Target, an ACT domain-containing protein from Bacillota: MLVNQIAVFLENRKGRICEFSRVLKEADVNIQAMSIADTMEYGILRAITDNNEKAIKVLKENGFNVASTDLVGFKVDDKPGEMYKVLQILDEHKINIAYLYSFARAGAAKSVILLKVDDNDETMKILKASGINLIDDNVL

Starting nanobody, numbered sequentially along its chain: EVQLVESGGGQVETGGSLRLSCQASGSNFGDLIVAWFRQRPGKEREFVATINISTGATTYGSSVKGRFTISRDNAKSTVYLQMNSLKPEDTAVYYCYAGNDVSYSWGQGTQVTVSS

The two are predicted to dock like this:
Amino acid sequence: MLVNQIAVFLENRKGRICEFSRVLKEADVNIQAMSIADTMEYGILRAITDNNEKAIKVLKENGFNVASTDLVGFKVDDKPGEMYKVLQILDEHKINIAYLYSFARAGAAKSVILLKVDDNDETMKILKASGINLIDDNVL
Amino acid sequence: EVQLVESGGGQVETGGSLRLSCQASGSNFGDLIVAWFRQRPGKEREFVATINISTGATTYGSSVKGRFTISRDNAKSTVYLQMNSLKPEDTAVYYCYAGNDVSYSWGQGTQVTVSS
């Protein structure tokens, strides 16, 4: 019950983000969420698509260095303090969160949270025991 | 946090070869993307080659494709850059870079000097 993410190494960033988008467009793959972790000369583009298998294939064919990563996903009510409640549970269990995506769609009652953690199984167990609704690629 | 130790730099004549090494520690080697960048005198740091440790996939900069080979030895947590048919324009400080989708590090750099 994990959300699969692709990660793309951007060793030469001039035009590479646009090229990434073009390659997925031409393959009819939709980008559902995206984030870039920039460094000085180099970045990692993180994306969730509606067809990661196809995305990985076409990106590799077009010269991108691509990996996949599994994230822990859950929804919270889109109200003040709801995300804090979940993050506090994880902090109490000493779960390190390397990064997260947090977004809400227009008209949606819930925000979607995706986490990169060291131990997915442990984190999922803690969240389930606390009554948190986990998601996977199908619920995204 | 990954720590990187570079070695193998030095001086060589045009047409010669060198092999650079980058040994990684302090992180799961299998999760890393490892790359070589170089900085020629008065130029910006430029991409040379990269390898995805988990898949073995490689990519090369156009100026080195066909002459340089990046490889890995998972048992030693080490990445190599075999540089053949060296040219004076390959003279640079070569930097190892290693990272994953959460963190990264740069090596201290090793000087490669190609004499005519």

All structures and effects on binding described here are computed predictions, and none has been measured in a laboratory.

The starting binder has no reliable pose from which to read contacts. What follows from T to D at position 55 in CDR2 and G to A at position 99 in CDR3?

Prediction: Predicted affinity rises, and this design becomes the template, the base for further edits. Binder D55 forms a salt bridge with target K60, and A99 rests against target I44. Either contact may help settle the pose.

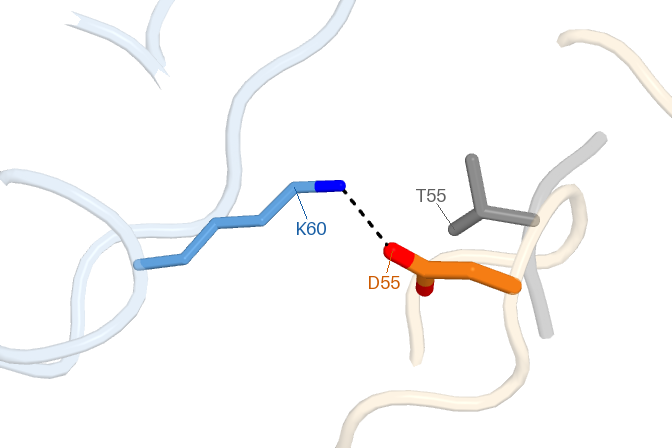
T to D at position 55 near target K60, with the old side chain gray, the new one orange and the target's residues blue. Dashes in these pictures mark polar contacts in a single prediction; the text goes by what most predictions agree on, which may be fewer bonds.

Binder N52 hydrogen-bonds to the backbone of target V66, while D101 bonds to target R46, T69 and Y99 and pairs with K116. What about N to L at position 52 with D to W at position 101?

Prediction: The design scores below the template and has no dependable pose. Losing polar bonds is a likely cause, though neither edit is isolated.

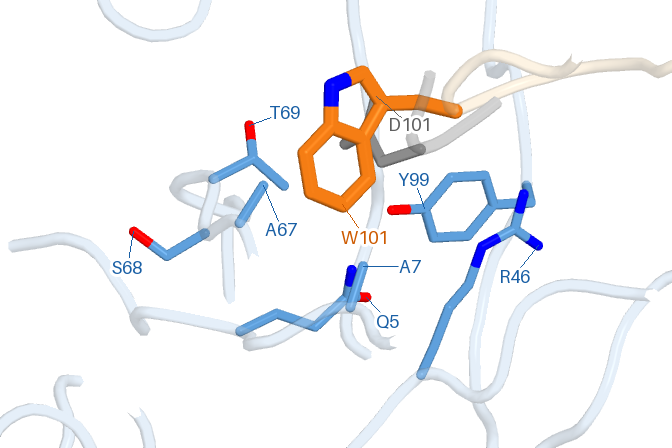
D to W at position 101, with target R46, T69 and Y99.

Binder T59, in CDR2, only grazes target E11, G63 and N65. What does T to D at position 59 do?

Prediction: Predicted affinity holds about level, and the template stays. D59 lies near the like charge of target E11, but contacts rearrange elsewhere, perhaps offsetting the repulsion.

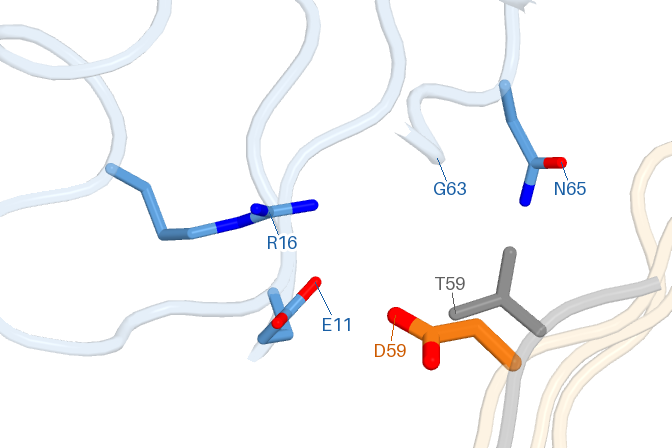
T to D at position 59, with target E11, R16, G63 and N65.

How does T to Q at position 59, a longer, neutral side chain at the same marginal contact, compare?

Prediction: It scores about even with the template and is not kept. Q59 reaches target G63, while binder A35 and V102 lose their packing, a trade that may cancel out.

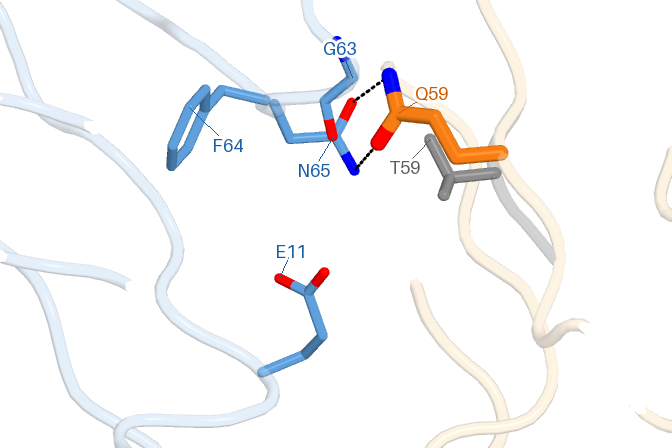
T to Q at position 59, with target E11, G63, F64 and N65.

Binder I33, in CDR1, lies against target F9 and N65, and D101 has its polar network around target K116. What comes of I to L at position 33 with D to E at position 101?

Prediction: Predicted affinity falls, and the pose becomes uncertain. Both edits preserve chemical character, so shape or length probably matters at one or both sites.

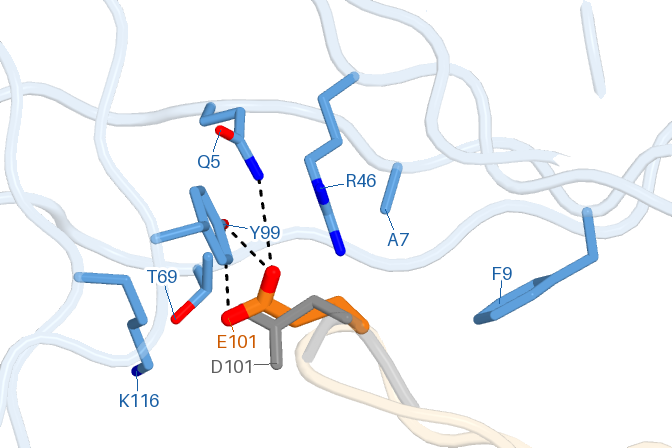
D to E at position 101, with target R46, T69, Y99 and K116.

In CDR3, Y97 contacts target F9 and Y42, and Y104 contacts target D38. What happens with Y to R at position 97 and Y to L at position 104?

Prediction: The pair scores below the template, with no clear placement on the target. Lost aromatic packing at either site could be responsible.

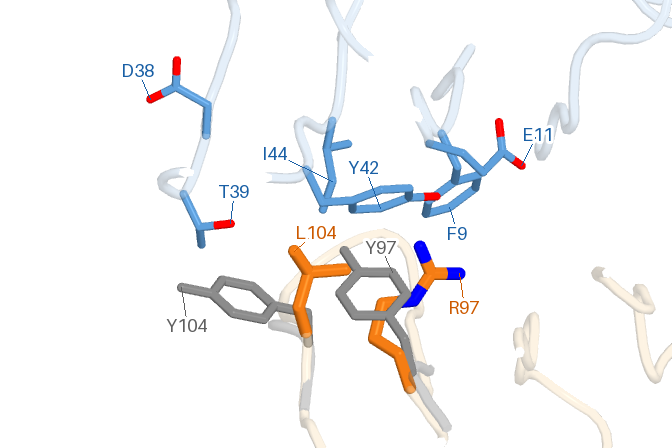
Y to R at position 97 and Y to L at position 104, with target F9, E11, D38 and Y42.

Binder T50 touches target F9, as Y97 does, and hydrogen-bonds to target N65. What if Y to R at position 97 comes with T to L at position 50?

Prediction: There is little change in predicted affinity, so the template stands. In a shifted pose, R97 forms a salt bridge with target E11 and L50 leans on target N65, possibly making up for the lost contacts.

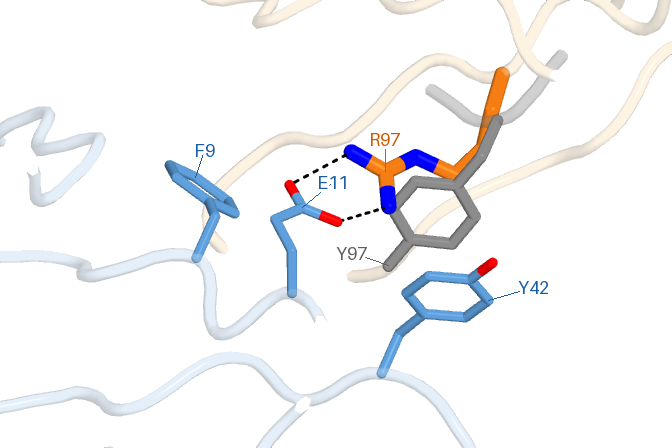
Y to R at position 97, with target F9, E11 and Y42.

Binder D55 pairs its charge with K60, on a target helix. What is the effect of D to Y at position 55?

Prediction: The design scores alongside the template, which keeps D55. Y55 lies against target K60 and hydrogen-bonds to the backbone of target F64 and V66, apparently a fair substitute for the salt bridge.

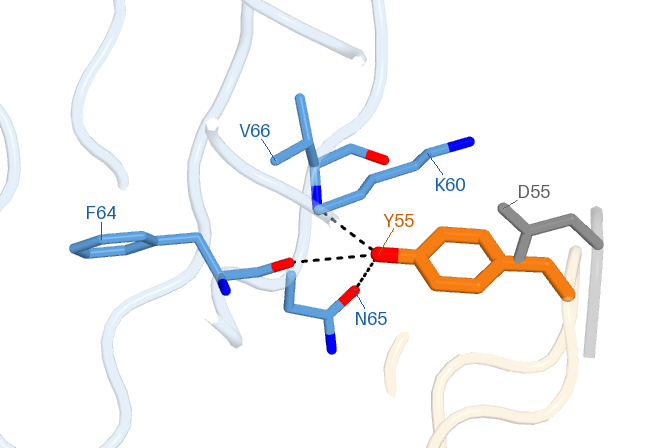
D to Y at position 55, with target K60, F64, N65 and V66.

Binder D31, in CDR1, has no lasting target contact, whereas D55 engages target K60. How does D to L at position 31 with D to T at position 55 fare?

Prediction: Predicted affinity falls, and no reliable pose emerges. Threonine plausibly offers neither aspartate's charge nor tyrosine's reach, although position 31 may contribute.

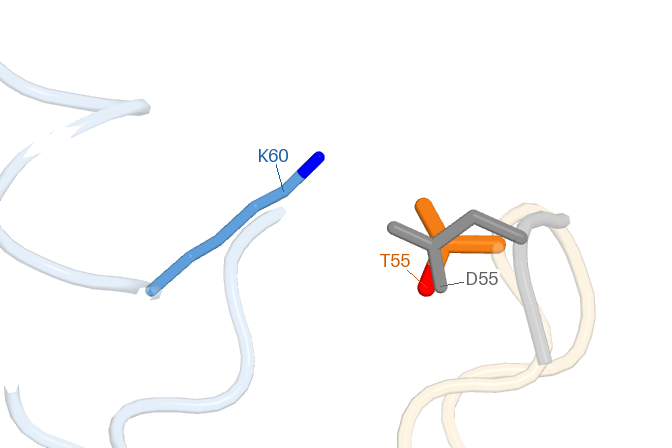
D to T at position 55, with target K60.

Binder T59 sits at the fringe of the target's acidic E11. What does a positive charge, T to R at position 59, bring?

Prediction: Predicted affinity is essentially unchanged, and T59 stays. R59 forms a salt bridge with target E11 and bonds to the backbone of target G63, but repulsion from nearby target R16 may cancel the benefit.

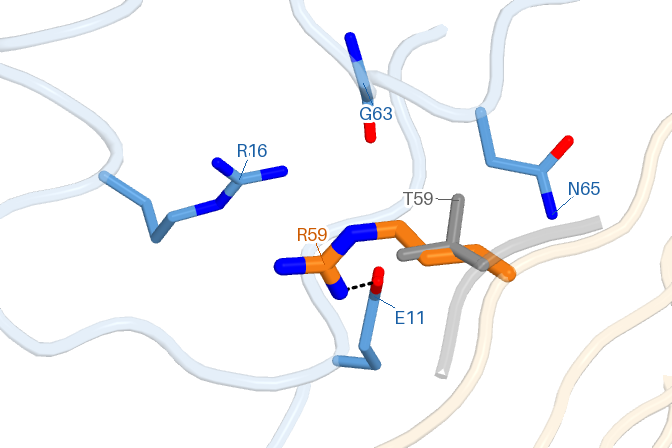
T to R at position 59, with target E11, R16, G63 and N65.

Neither N28 in CDR1 nor S103 in CDR3 touches the target consistently. What follows from N to T at position 28 with S to Y at position 103?

Prediction: Predicted affinity rises sharply, and both edits enter the template. Neither new residue makes a stable target contact. Binder A57 gains a backbone hydrogen bond to target N65, but the contacts do not explain so large a gain.

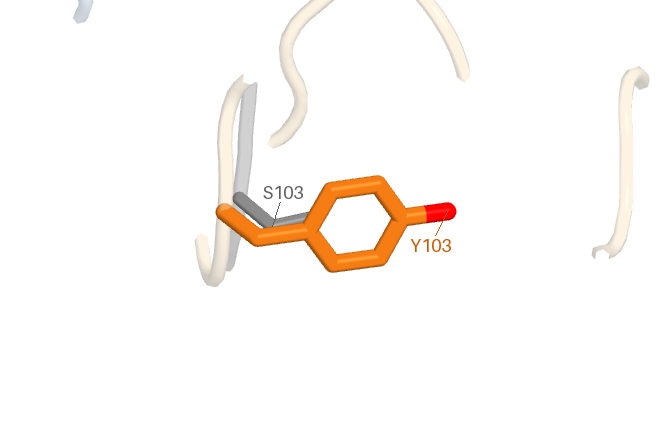
S to Y at position 103, with no target residue near enough to draw.

In this template, D55 pairs with target K60, and Y104 rests on target D38 and M40. What about D to G at position 55 with Y to P at position 104?

Prediction: The design scores far below the template and lacks a trustworthy pose. Both contacting side chains are gone, and glycine and proline may also alter the loops' shapes.

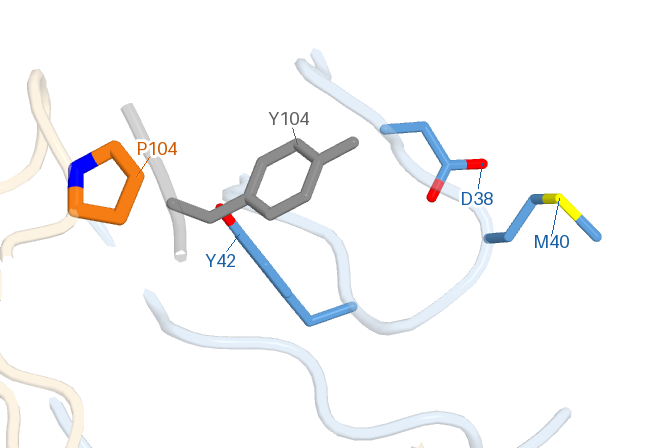
Y to P at position 104, with target D38, M40 and Y42.

Binder T58 brushes target N65, while Y104 covers target D38 and M40. Where do T to E at position 58 and Y to G at position 104 lead?

Prediction: Predicted affinity falls steeply. E58 finds no steady partner, G104 only skims target I44, and binder A57 loses its backbone bond. The missing ring is a plausible cause, but the edits cannot be separated.

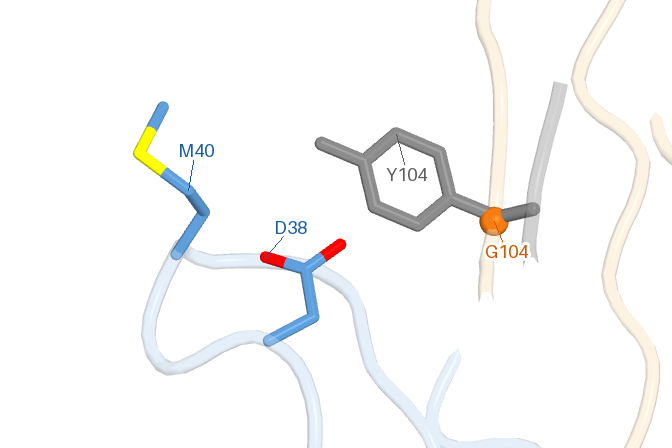
Y to G at position 104, with target D38 and M40.

Binder T59 now lightly touches target G63, F64 and N65. What does T to D at position 59 do on the template carrying T28 and Y103?

Prediction: Here it scores far below the template. D59 again approaches target E11, but the pose shifts, and binder A35, F37 and F47 all leave target F9. The same edit was neutral earlier, so the cost of like charges seems to depend on the rest of the binder.

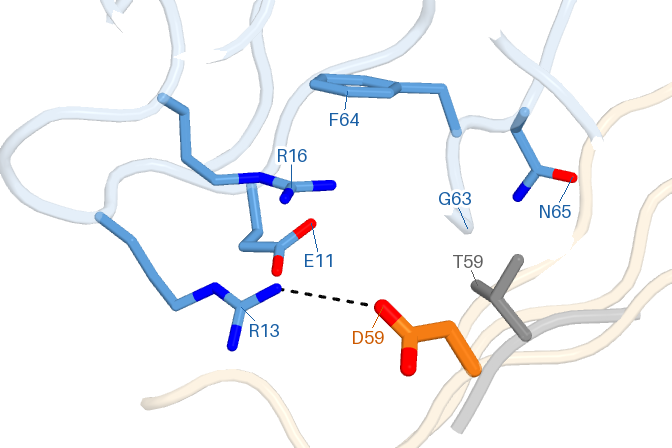
T to D at position 59, with target E11, R16, G63, F64 and N65.

Binder D55 still holds its salt bridge to target K60. What happens with D to T at position 55 alone?

Prediction: A large fall in predicted affinity follows. T55 has no lasting contact, and the binder moves, taking A35, F37 and F47 off target F9. Engaging target K60 appears to help position the wider interface.

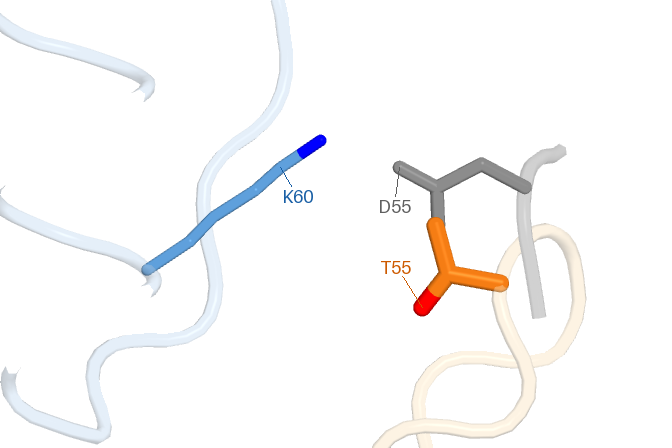
D to T at position 55, shown with target K60.

Binder T50 lies against target F9, and T59 skims target G63, F64 and N65. How do T to N at position 50 and T to Q at position 59 fare together?

Prediction: They score far below the template. N50 hydrogen-bonds to target N65 and Q59 to the backbone of target G63, but the pose shifts. Binder F37 and F47 leave target F9, and N52 loses its bond to target V66, losses that probably outweigh the new bonds.

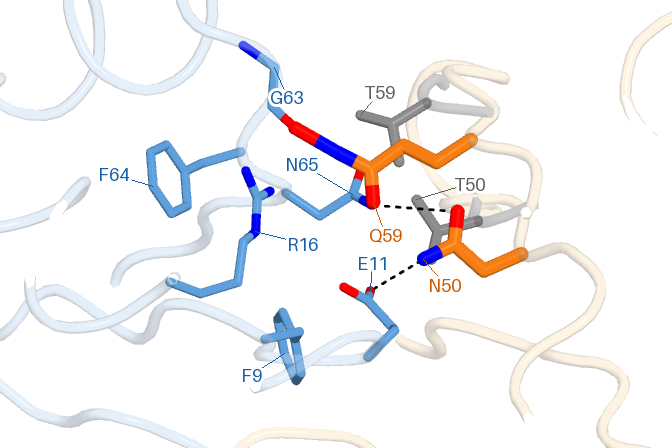
T to N at position 50 and T to Q at position 59, with target F9, E11, G63 and N65.

Binder D101 bonds to target R46 and Y99, touches target T69 and pairs with target K116. What does D to W at position 101 do by itself?

Prediction: Predicted affinity falls a long way, leaving no dependable pose. A bulky, uncharged ring presumably cannot stand in for a compact acid among these polar partners.

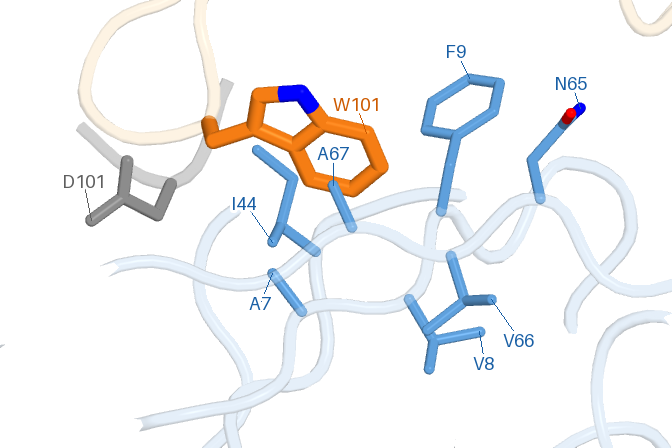
D to W at position 101, with target A7, F9, I44, V66 and A67.

Binder A57, in CDR2, hydrogen-bonds through its backbone to target N65. What comes of A to F at position 57?

Prediction: The design scores above the template and replaces it. F57 keeps the backbone bond and lays its ring against target K60 and N65, while binder I33 gains contact with target V66 and A67. The benefit likely comes from adding packing while preserving the existing bond.

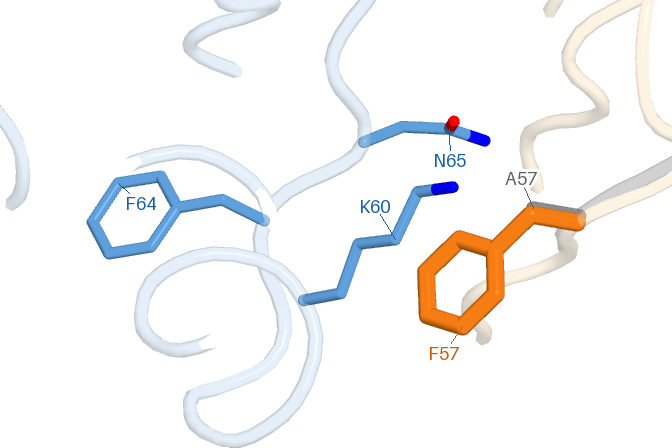
A to F at position 57, with target K60, F64 and N65.

The best design overall carries T28, D55, F57, A99 and Y103, and its predicted affinity is far above that of the start: EVQLVESGGGQVETGGSLRLSCQASGSTFGDLIVAWFRQRPGKEREFVATINISDGFTTYGSSVKGRFTISRDNAKSTVYLQMNSLKPEDTAVYYCYAANDVYYSWGQGTQVTVSS

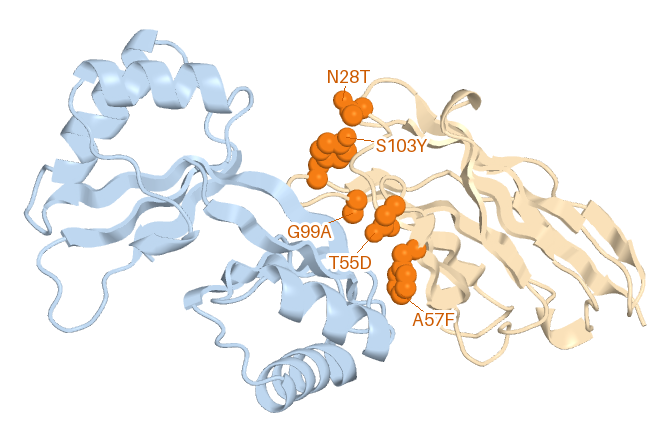
The whole final complex, with the target pale blue, the binder pale orange and the side chains that differ from the start as orange spheres.

Against this target, the predictions favor a largely hydrophobic patch around target F9, supplied by binder I33, A35, F37, F47, T50 and Y97, together with polar anchors. Binder position 101 is best left as aspartate, facing target R46, Y99 and K116. Position 55 needs a side chain that engages target K60: aspartate does so by charge, and tyrosine does about as well by packing and hydrogen bonding on an earlier template.

The predictions also favor phenylalanine at binder position 57 and, less certainly because they change only in pairs, alanine at 99 against target I44 and tyrosine at 104 against target D38 and M40. Binder T28 and Y103 are worth keeping together, though their role is unexplained.

The choices to avoid are threonine at 55, tryptophan at 101 and aspartate at 59 near target E11, and probably removal of the ring at 104. New polar bonds from binder positions 50, 59 and 97 bring no predicted gain in these designs, and shifts that pull both F37 and F47 off target F9 accompany large predicted losses.